Q: What surface does this nanobody cover on its target, the bacterial transcription antitermination protein NusB?

The target sequence: MAAPNIRRRTRQAAVQALYQWQMTQQPIDVICDQFRLRVSAKKIDHDFFGELLLGVSSDIEAIDALLAPVTDRPITELDPVERAILRLAVFELRSQIQTPWRVVIDEAVNLALVFGAEQSHRFVNGVLDKLARKTRPDVEGDSGSTLAPATKSAPPAK

The starting nanobody: EVQLVESGGGVVQPGGSLRLSCAASGFTLSKYAMSWVRQAPGKGPEWVSSIFRKGDYTLYADSVKGRFTISRDNSKNTLYLQMNSLRPEDTALYYCARDGSSSSPLGFGVSSQGTLVTVSS

Here is the predicted structure of the unmutated complex.
């Protein structure tokens, strides 16, 4: 209850910070520190926030490589809000062992409803659904497929 | 048909203030994330501020935090940028942009032509 609200607010803060990162060329750790100073640890989880920001930035080439075949245009041509949401969601799909795949997609759709344009949630859902199908074409027939085999904290992709 | 028309630029002394306006026509401004972008002479575009669709979440470039305020008036379908404590380095062509899928340099779909702000010491 409190943890789900805090984690949701943390993802919202992370989208804002990633958007700023994409637009400003500032180092991600500087942006992370700025947000932690402005937003109380009672409202967001500062450790989860840092994990999201640093994780996306350090794994950005792998994240973008996973997105490229499931988007209809280059990552740099995506709407910046949608791009931030997708990057965050891919990181969580690969690395957040405590968050089921369906929950990650639902939270990404919610972020698009909060921050995006009128149709952004449909775009985000379609991209992430395609990604899941490419890496897990059949839950029961191909349970061995992996989205993020290299991370220690990644949830098992199923 | 879809248009953004900005106004409010001009020449101002350091420490002064200006308010930029950006009137939208052909779409409902509050249904989109909106941004202000600036381009100094001979430089590439620099993101200044954004206001997100729902909840009026705002973000600012570090160089303008505490001095600039983005806002909108949905009844007038107009985006604003209040610029206070202006510095010579704020001199640039300022334009507003709608977030959207596009091949623009910052990923914006629709942008205005721009209004010049000159801060001369």
């Amino acid at each position: 209850m409190a943890a789900p609200n805090i984690r949701r607010r943390t993802r919202q803060a992370a989208v804002q910070a990633l958007y700023q990162w994409q637009m400003t060329q500032q180092p991600i750790d500087v942006i992370c520190d700025q947000f932690r100073l402005r937003v109380s640890a009672k409202k967001i989880d500062h450790d989860f926030f840092g994990e999201l920001l640093l994780g996306v930035s350090s794994d950005i080439e792998a994240i973008d490589a996973l997105l490229a075949p499931v988007t209809d245009r280059p990552i740099t041509e995506l709407d910046p809000v949608e791009r931030a949401i997708l990057r965050l969601a891919v990181f969580e799909l690969r690395s957040q062992i405590q968050t089921p795949w369906r929950v990650v997609i639902d939270e990404a759709v919610n972020l698009a409803l909060v921050f995006g344009a009128e149709q952004s949630h449909r775009f985000v859902n379609g991209v992430l659904d395609k990604l899941a199908r490419k890496t897990r074409p059949d839950v029961e027939g191909d349970s061995g497929s992996t989205l993020a085999p290299a991370t220690k904290s990644a949830p098992p992709a199923k | 048909e879809v248009q953004l028309v900005e106004s409010g630029g001009g020449v101002v002394q350091p420490g002064g203030s200006l308010r930029l306006s950006c009137a939208a026509s052909g779409f409902t401004l509050s249904k989109y994330a909106m941004s202000w972008v600036r381009q100094a002479p001979g430089k590439g575009p620099e993101w200044v501020s954004s206001i997100f669709r729902k909840g009026d979440y705002t973000l600012y470039a570090d160089s303008v935090k505490g001095r600039f305020t983005i806002s909108r008036d949905n009844s007038k379908n107009t985006l604003y940028l209040q610029m206070n404590s202006l510095r010579p380095e704020d001199t640039a062509l300022y334009y507003c942009a709608r977030d959207g899928s596009s091949s623009s340099p910052l990923g914006f779909g629709v942008s205005s032509q721009g209004t010049l702000v000159t801060v001369s010491s």

A: It covers a mostly helical face bearing NusB's Q16, Y19, Q20 and M23, plus the helix end and loop from L113 to E118. Binder S35, W47, S50, F52 and L59 surround target Y19, while binder K31, R53, K54 and Y57 meet the second stretch. Numbering is sequential along each chain, not by an antibody scheme. All structures and outcomes here are computed, not measured.

Q: Does L29F/S101A/P105E in the binder raise, lower or preserve binding?

A: It lowers predicted binding. Binder L29 and P105 have no steady target contact, and S101 only grazes NusB's E77, D79 and E82. The mutant cannot be placed reliably. A new glutamate near that acidic patch may be repelled, but no single replacement can be blamed.

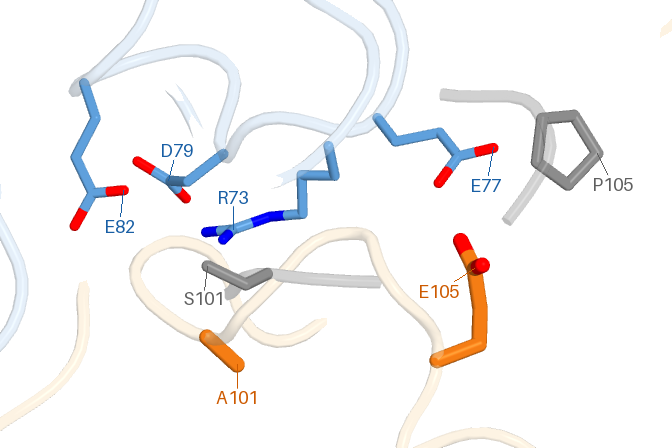
S101A/P105E overlaid on the earlier pose near target E77, D79 and E82, with old side chains gray, new ones orange and target residues blue. The close-ups each come from a single predicted structure, whose polar contacts are dashed; the description keeps to bonds found in a majority of the models.

Q: Is K31R/K54L/Y57F a stronger or weaker binder than the starting design?

A: Neither; it is predicted to bind about equally. In a shifted pose, binder L54 adds target Q12 and F115 to its V114 contact, while F57 leaves NusB's V114 and F115 for Q16 and F35. Binder position 31 loses its salt bridge to target E118, so gains may offset losses.

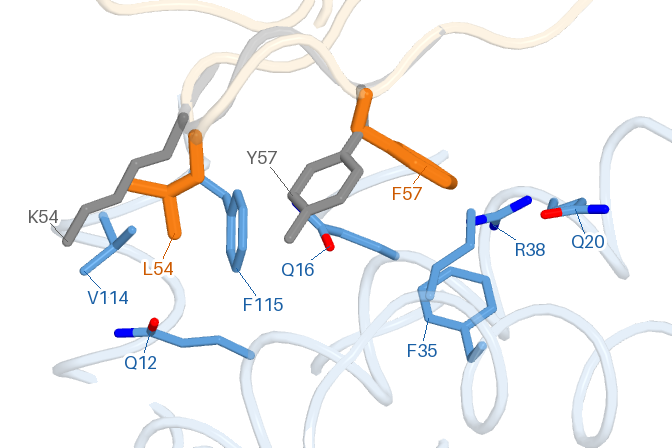
Y57F/K54L near target Q12, Q16, F35, V114 and F115, with the old binder overlaid on the new pose.

Q: Does Y32I/S50H/R53F make the binder stickier?

A: No, less sticky in the prediction, with no dependable pose. Binder S50 originally hydrogen-bonds to target Y19, R53 bonds to the backbone of target L113 and G116, and Y32 brushes target A117. Phenylalanine cannot supply arginine's side-chain hydrogen bonds, and histidine may crowd Y19.

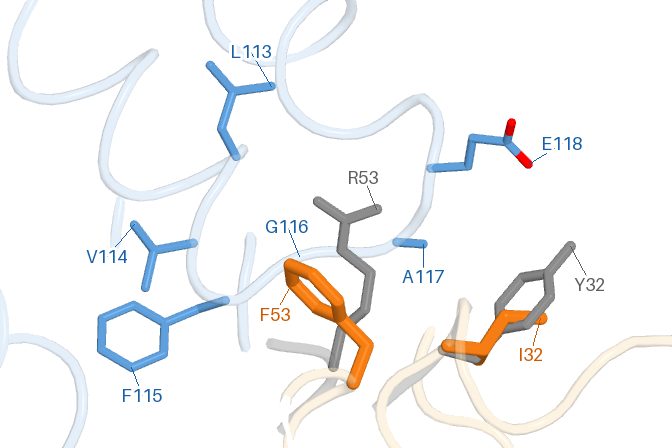
R53F/Y32I overlaid on the earlier pose beside target L113 through E118.

Q: Up, down or flat: binding after K31L/F52N/D99E?

A: Down, as modelled, and the placement is uncertain. Leucine cannot keep K31's salt bridge to target E118, and asparagine lacks the ring F52 lays against target Y19 and F115. Binder D99 sits near NusB's D79, and glutamate retains that like charge.

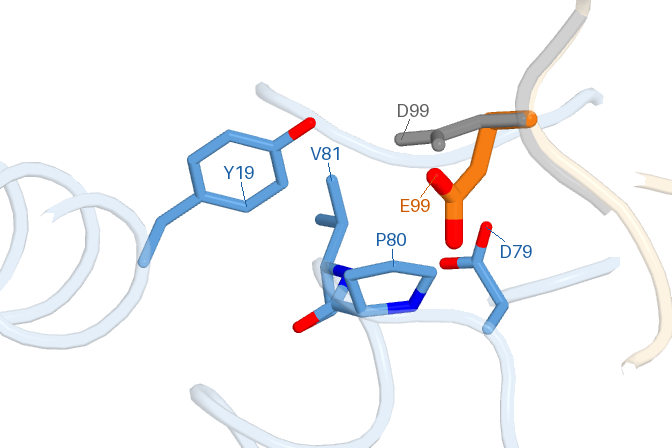
D99E overlaid on the earlier pose near target Y19, D79, P80 and V81.

Q: Does S35V/F52G/Y57L tighten or loosen the modelled complex?

A: It loosens it, leaving no convincing arrangement. The binder loses the S35 hydroxyl that bonds to target Y19, along with the rings covering target Y19, V114 and F115. Any of these losses could matter.

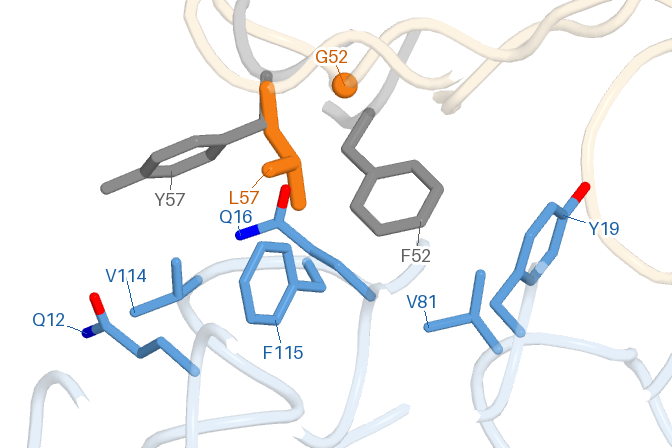
Y57L/F52G overlaid on the earlier pose near target Y19, V114 and F115.

Q: Would D56E/Y57F/S101A bind better or worse than the starting design?

A: Far better, by prediction, making it the best design so far. Binder F57 keeps target V114 and F115 and adds Q16, A101 settles against target E77, and E56 has no steady contact. Binder F52 also gains target Q16, and L59 gains target F35. Shedding hydroxyls may allow closer packing, but Y57F and S101A each appear in earlier mutants that bring no gain, so neither earns sole credit. All three replacements carry forward.

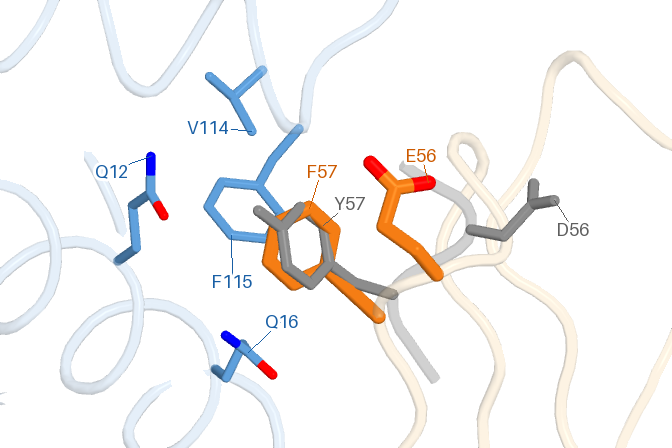
Y57F/D56E with target Q12, Q16, V114 and F115.

Q: On that background, does F57W/L59S/G100A raise, lower or preserve binding?

A: It lowers predicted binding. The pose shifts, and binder W57 lies against target Q16, Y19 and F35, giving up V114 and F115. Binder S59 hydrogen-bonds to target Q20 and R38, and A100 meets target M23 as binder F108 loses it. The new contacts apparently do not repay the lost hydrophobic packing.

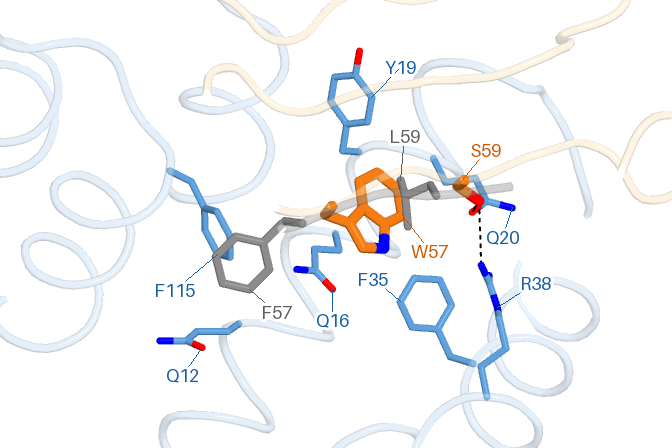
F57W/L59S with target Q16, Y19, Q20, F35 and R38.

Q: Is K54L/P105S/G109S stronger or weaker than the best design so far?

A: Much weaker, in the model. Binder K54's contacts with target L113 and V114 vanish, as does P105's with target Q25, while position 109 stays unengaged. The binder shifts, and its F57 again trades NusB's V114 and F115 for F35, which may contribute to the drop.

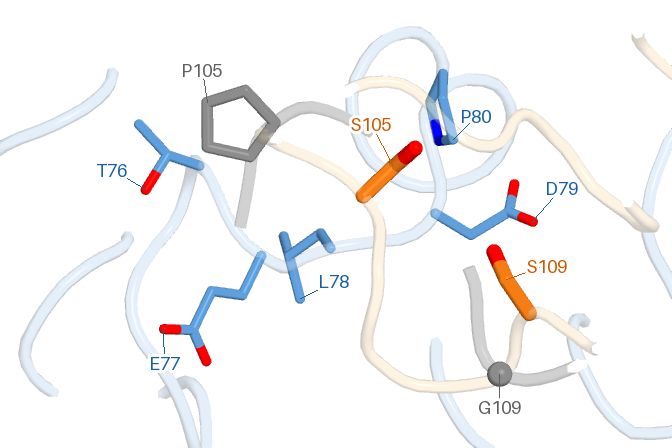
P105S/G109S with target T76 through P80, the old binder overlaid on the new pose.

Q: Does S35F/R53W/F57S make it stickier?

A: No, it is predicted to be far less sticky, with no trustworthy pose. Serine removes the binder ring lying on target Q16, V114 and F115, and tryptophan replaces an arginine bonded to the backbone of target F115 and G116. Phenylalanine at binder position 35 may also be too bulky beside target Y19.

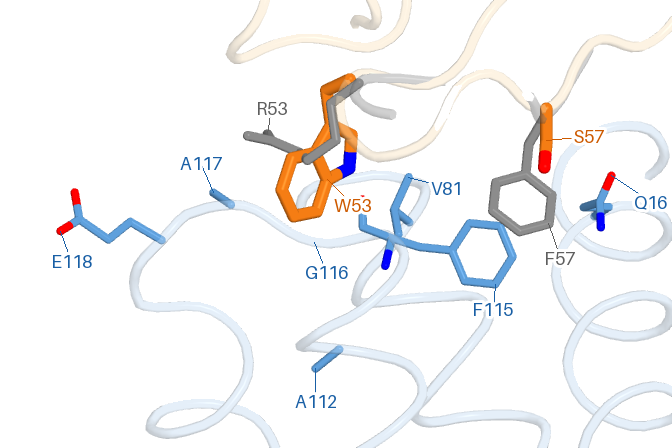
R53W/F57S overlaid on the earlier pose near target Q16, F115, G116 and A117.

Q: Up, down or flat after F52Y/F57L/T58N?

A: Sharply down in computed binding, and the model cannot place it securely. Binder F52 nestles among target Q16, Y19, V81 and F115, where an added hydroxyl may not fit. Leucine at binder position 57 offers less flat surface than a ring, while T58 only skims target Q16 to begin with.

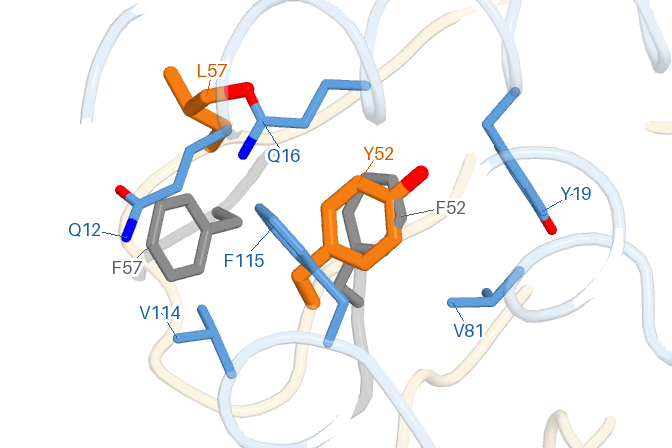
F52Y/F57L with target Q16, Y19, V81, V114 and F115.

Q: Does F52M/F57I/G100F tighten or loosen the modelled complex?

A: It loosens it greatly, and no reliable pose emerges. Methionine and isoleucine remain hydrophobic, hinting that ring shape matters around target F115. However, binder G100 lightly touches target P80, and a phenylalanine there could be disruptive by itself.

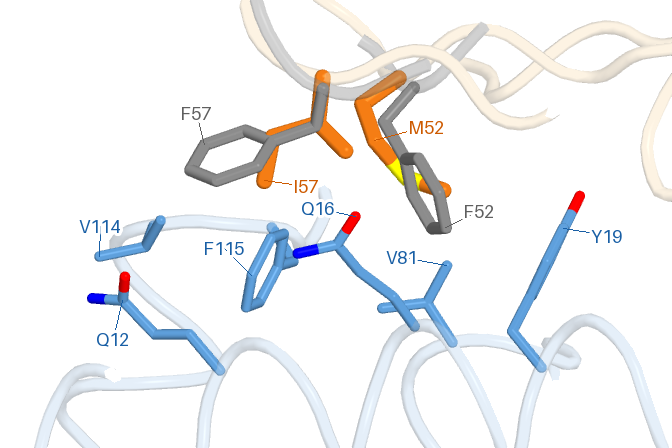
F52M/F57I with target Q16, Y19, V81, V114 and F115.

Q: Would K54L/G55E/P105S bind better or worse than the best design so far?

A: Better, in the prediction, and all three carry forward. Binder L54 rests on target V114 and forms a backbone-to-backbone hydrogen bond with it, replacing K54's bond to target L113. Binder E55 and S105 have no steady contacts. Elsewhere, binder K31 gains a backbone bond to target E118, W47 reaches target Y19, and D62 bonds to target Q26, though some packing on target Q16 and F35 is lost. The much weaker K54L/P105S/G109S mutant differs only at positions 55 and 109, and direct contacts do not explain the gap.

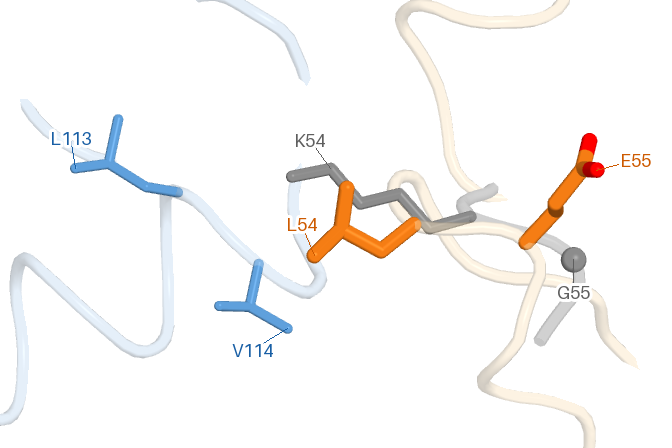
K54L/G55E with target L113 and V114.

Q: From there, does S35W/F52Y/D99N raise, lower or preserve binding?

A: It greatly lowers expected binding, and the pose is unresolved. All three original binder residues touch target Y19, with S35 and D99 hydrogen-bonding to it. Larger side chains at 35 and 52 probably crowd that site, outweighing any relief from removing a negative charge near target D79.

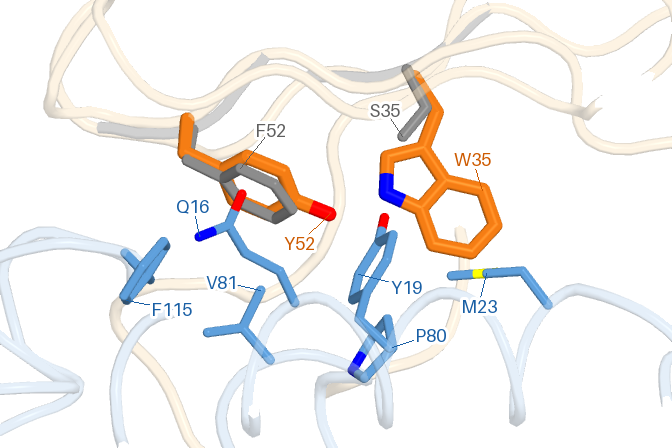
F52Y/S35W overlaid on the earlier pose near target Y19, M23, V81 and F115.

Q: Is L54K/E56G/A101R stronger or weaker than the best design so far?

A: Neither; predicted binding is about equal, so it is not kept. Binder K54 retains the backbone bond and packing with target V114, suggesting leucine is not essential, and position 56 stays out of contact. Binder R101 lies against target R73, as alanine does, and adds L78, but repulsion between the arginines may cancel that gain.

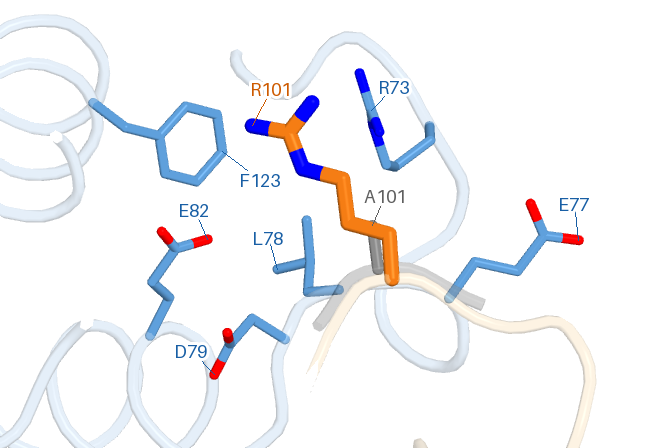
A101R with target R73, E77, L78 and D79.

Q: Does K31N/A33M/R53M make the binder stickier?

A: No, far less sticky as modelled, and it sits in a different pose. Binder position 31 loses its salt bridge and backbone bond to target E118, and position 53 loses its bond to the backbone of target A117. Binder M53 instead meets target Q16 and F115, while M33 presses on target Y19. Losing the polar hold on the loop is a plausible cause.

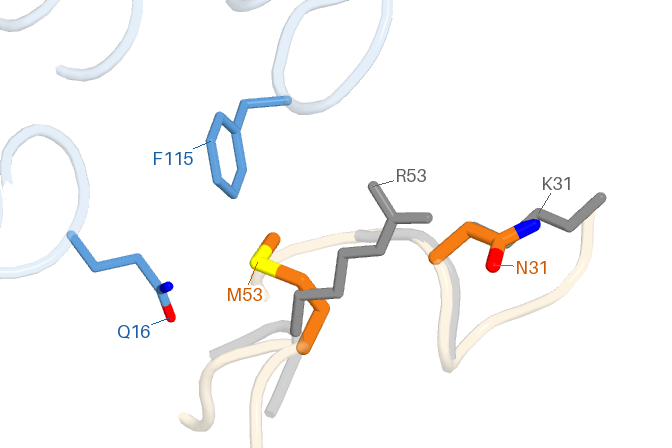
R53M/K31N with target Q16 and F115, the old binder overlaid on the new pose.

Q: Which design is best overall?

A: The one carrying K54L/G55E/D56E/Y57F/S101A/P105S. It is predicted to bind far better than the start, with a confidently modelled interface.

Its sequence: EVQLVESGGGVVQPGGSLRLSCAASGFTLSKYAMSWVRQAPGKGPEWVSSIFRLEEFTLYADSVKGRFTISRDNSKNTLYLQMNSLRPEDTALYYCARDGASSSSLGFGVSSQGTLVTVSS

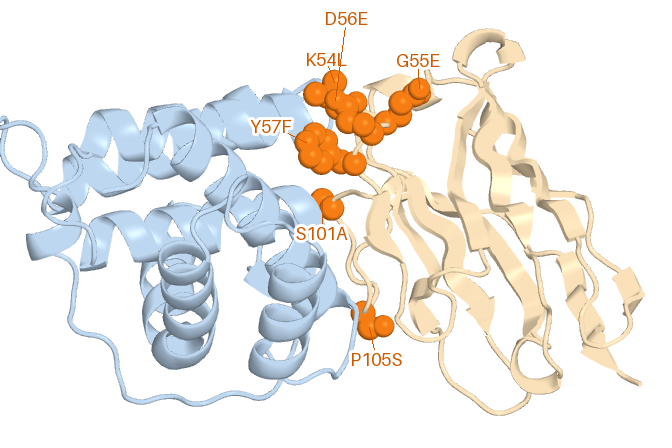
The whole final complex, with NusB pale blue, the binder pale orange and side chains that differ from the start as orange spheres.

Q: What does this target want from a binder?

A: The predictions favor a snug site for target Y19, with hydrogen bonds from binder S35, S50 and D99 and packing from W47, F52 and L59. They favor phenylalanines at binder positions 52 and 57 against target F115, with F57 also covering target V114. Along NusB's loop, they favor binder K31 pairing with E118 and binder R53 bonding to the backbone. Binder positions 54, 56 and 101 appear more tolerant.

They disfavor mutants that enlarge binder S35 or S50, replace F52, put a hydrophobic residue at 53 or remove the ring at 57. Since those replacements always come with others, each warning is an inference from the pattern.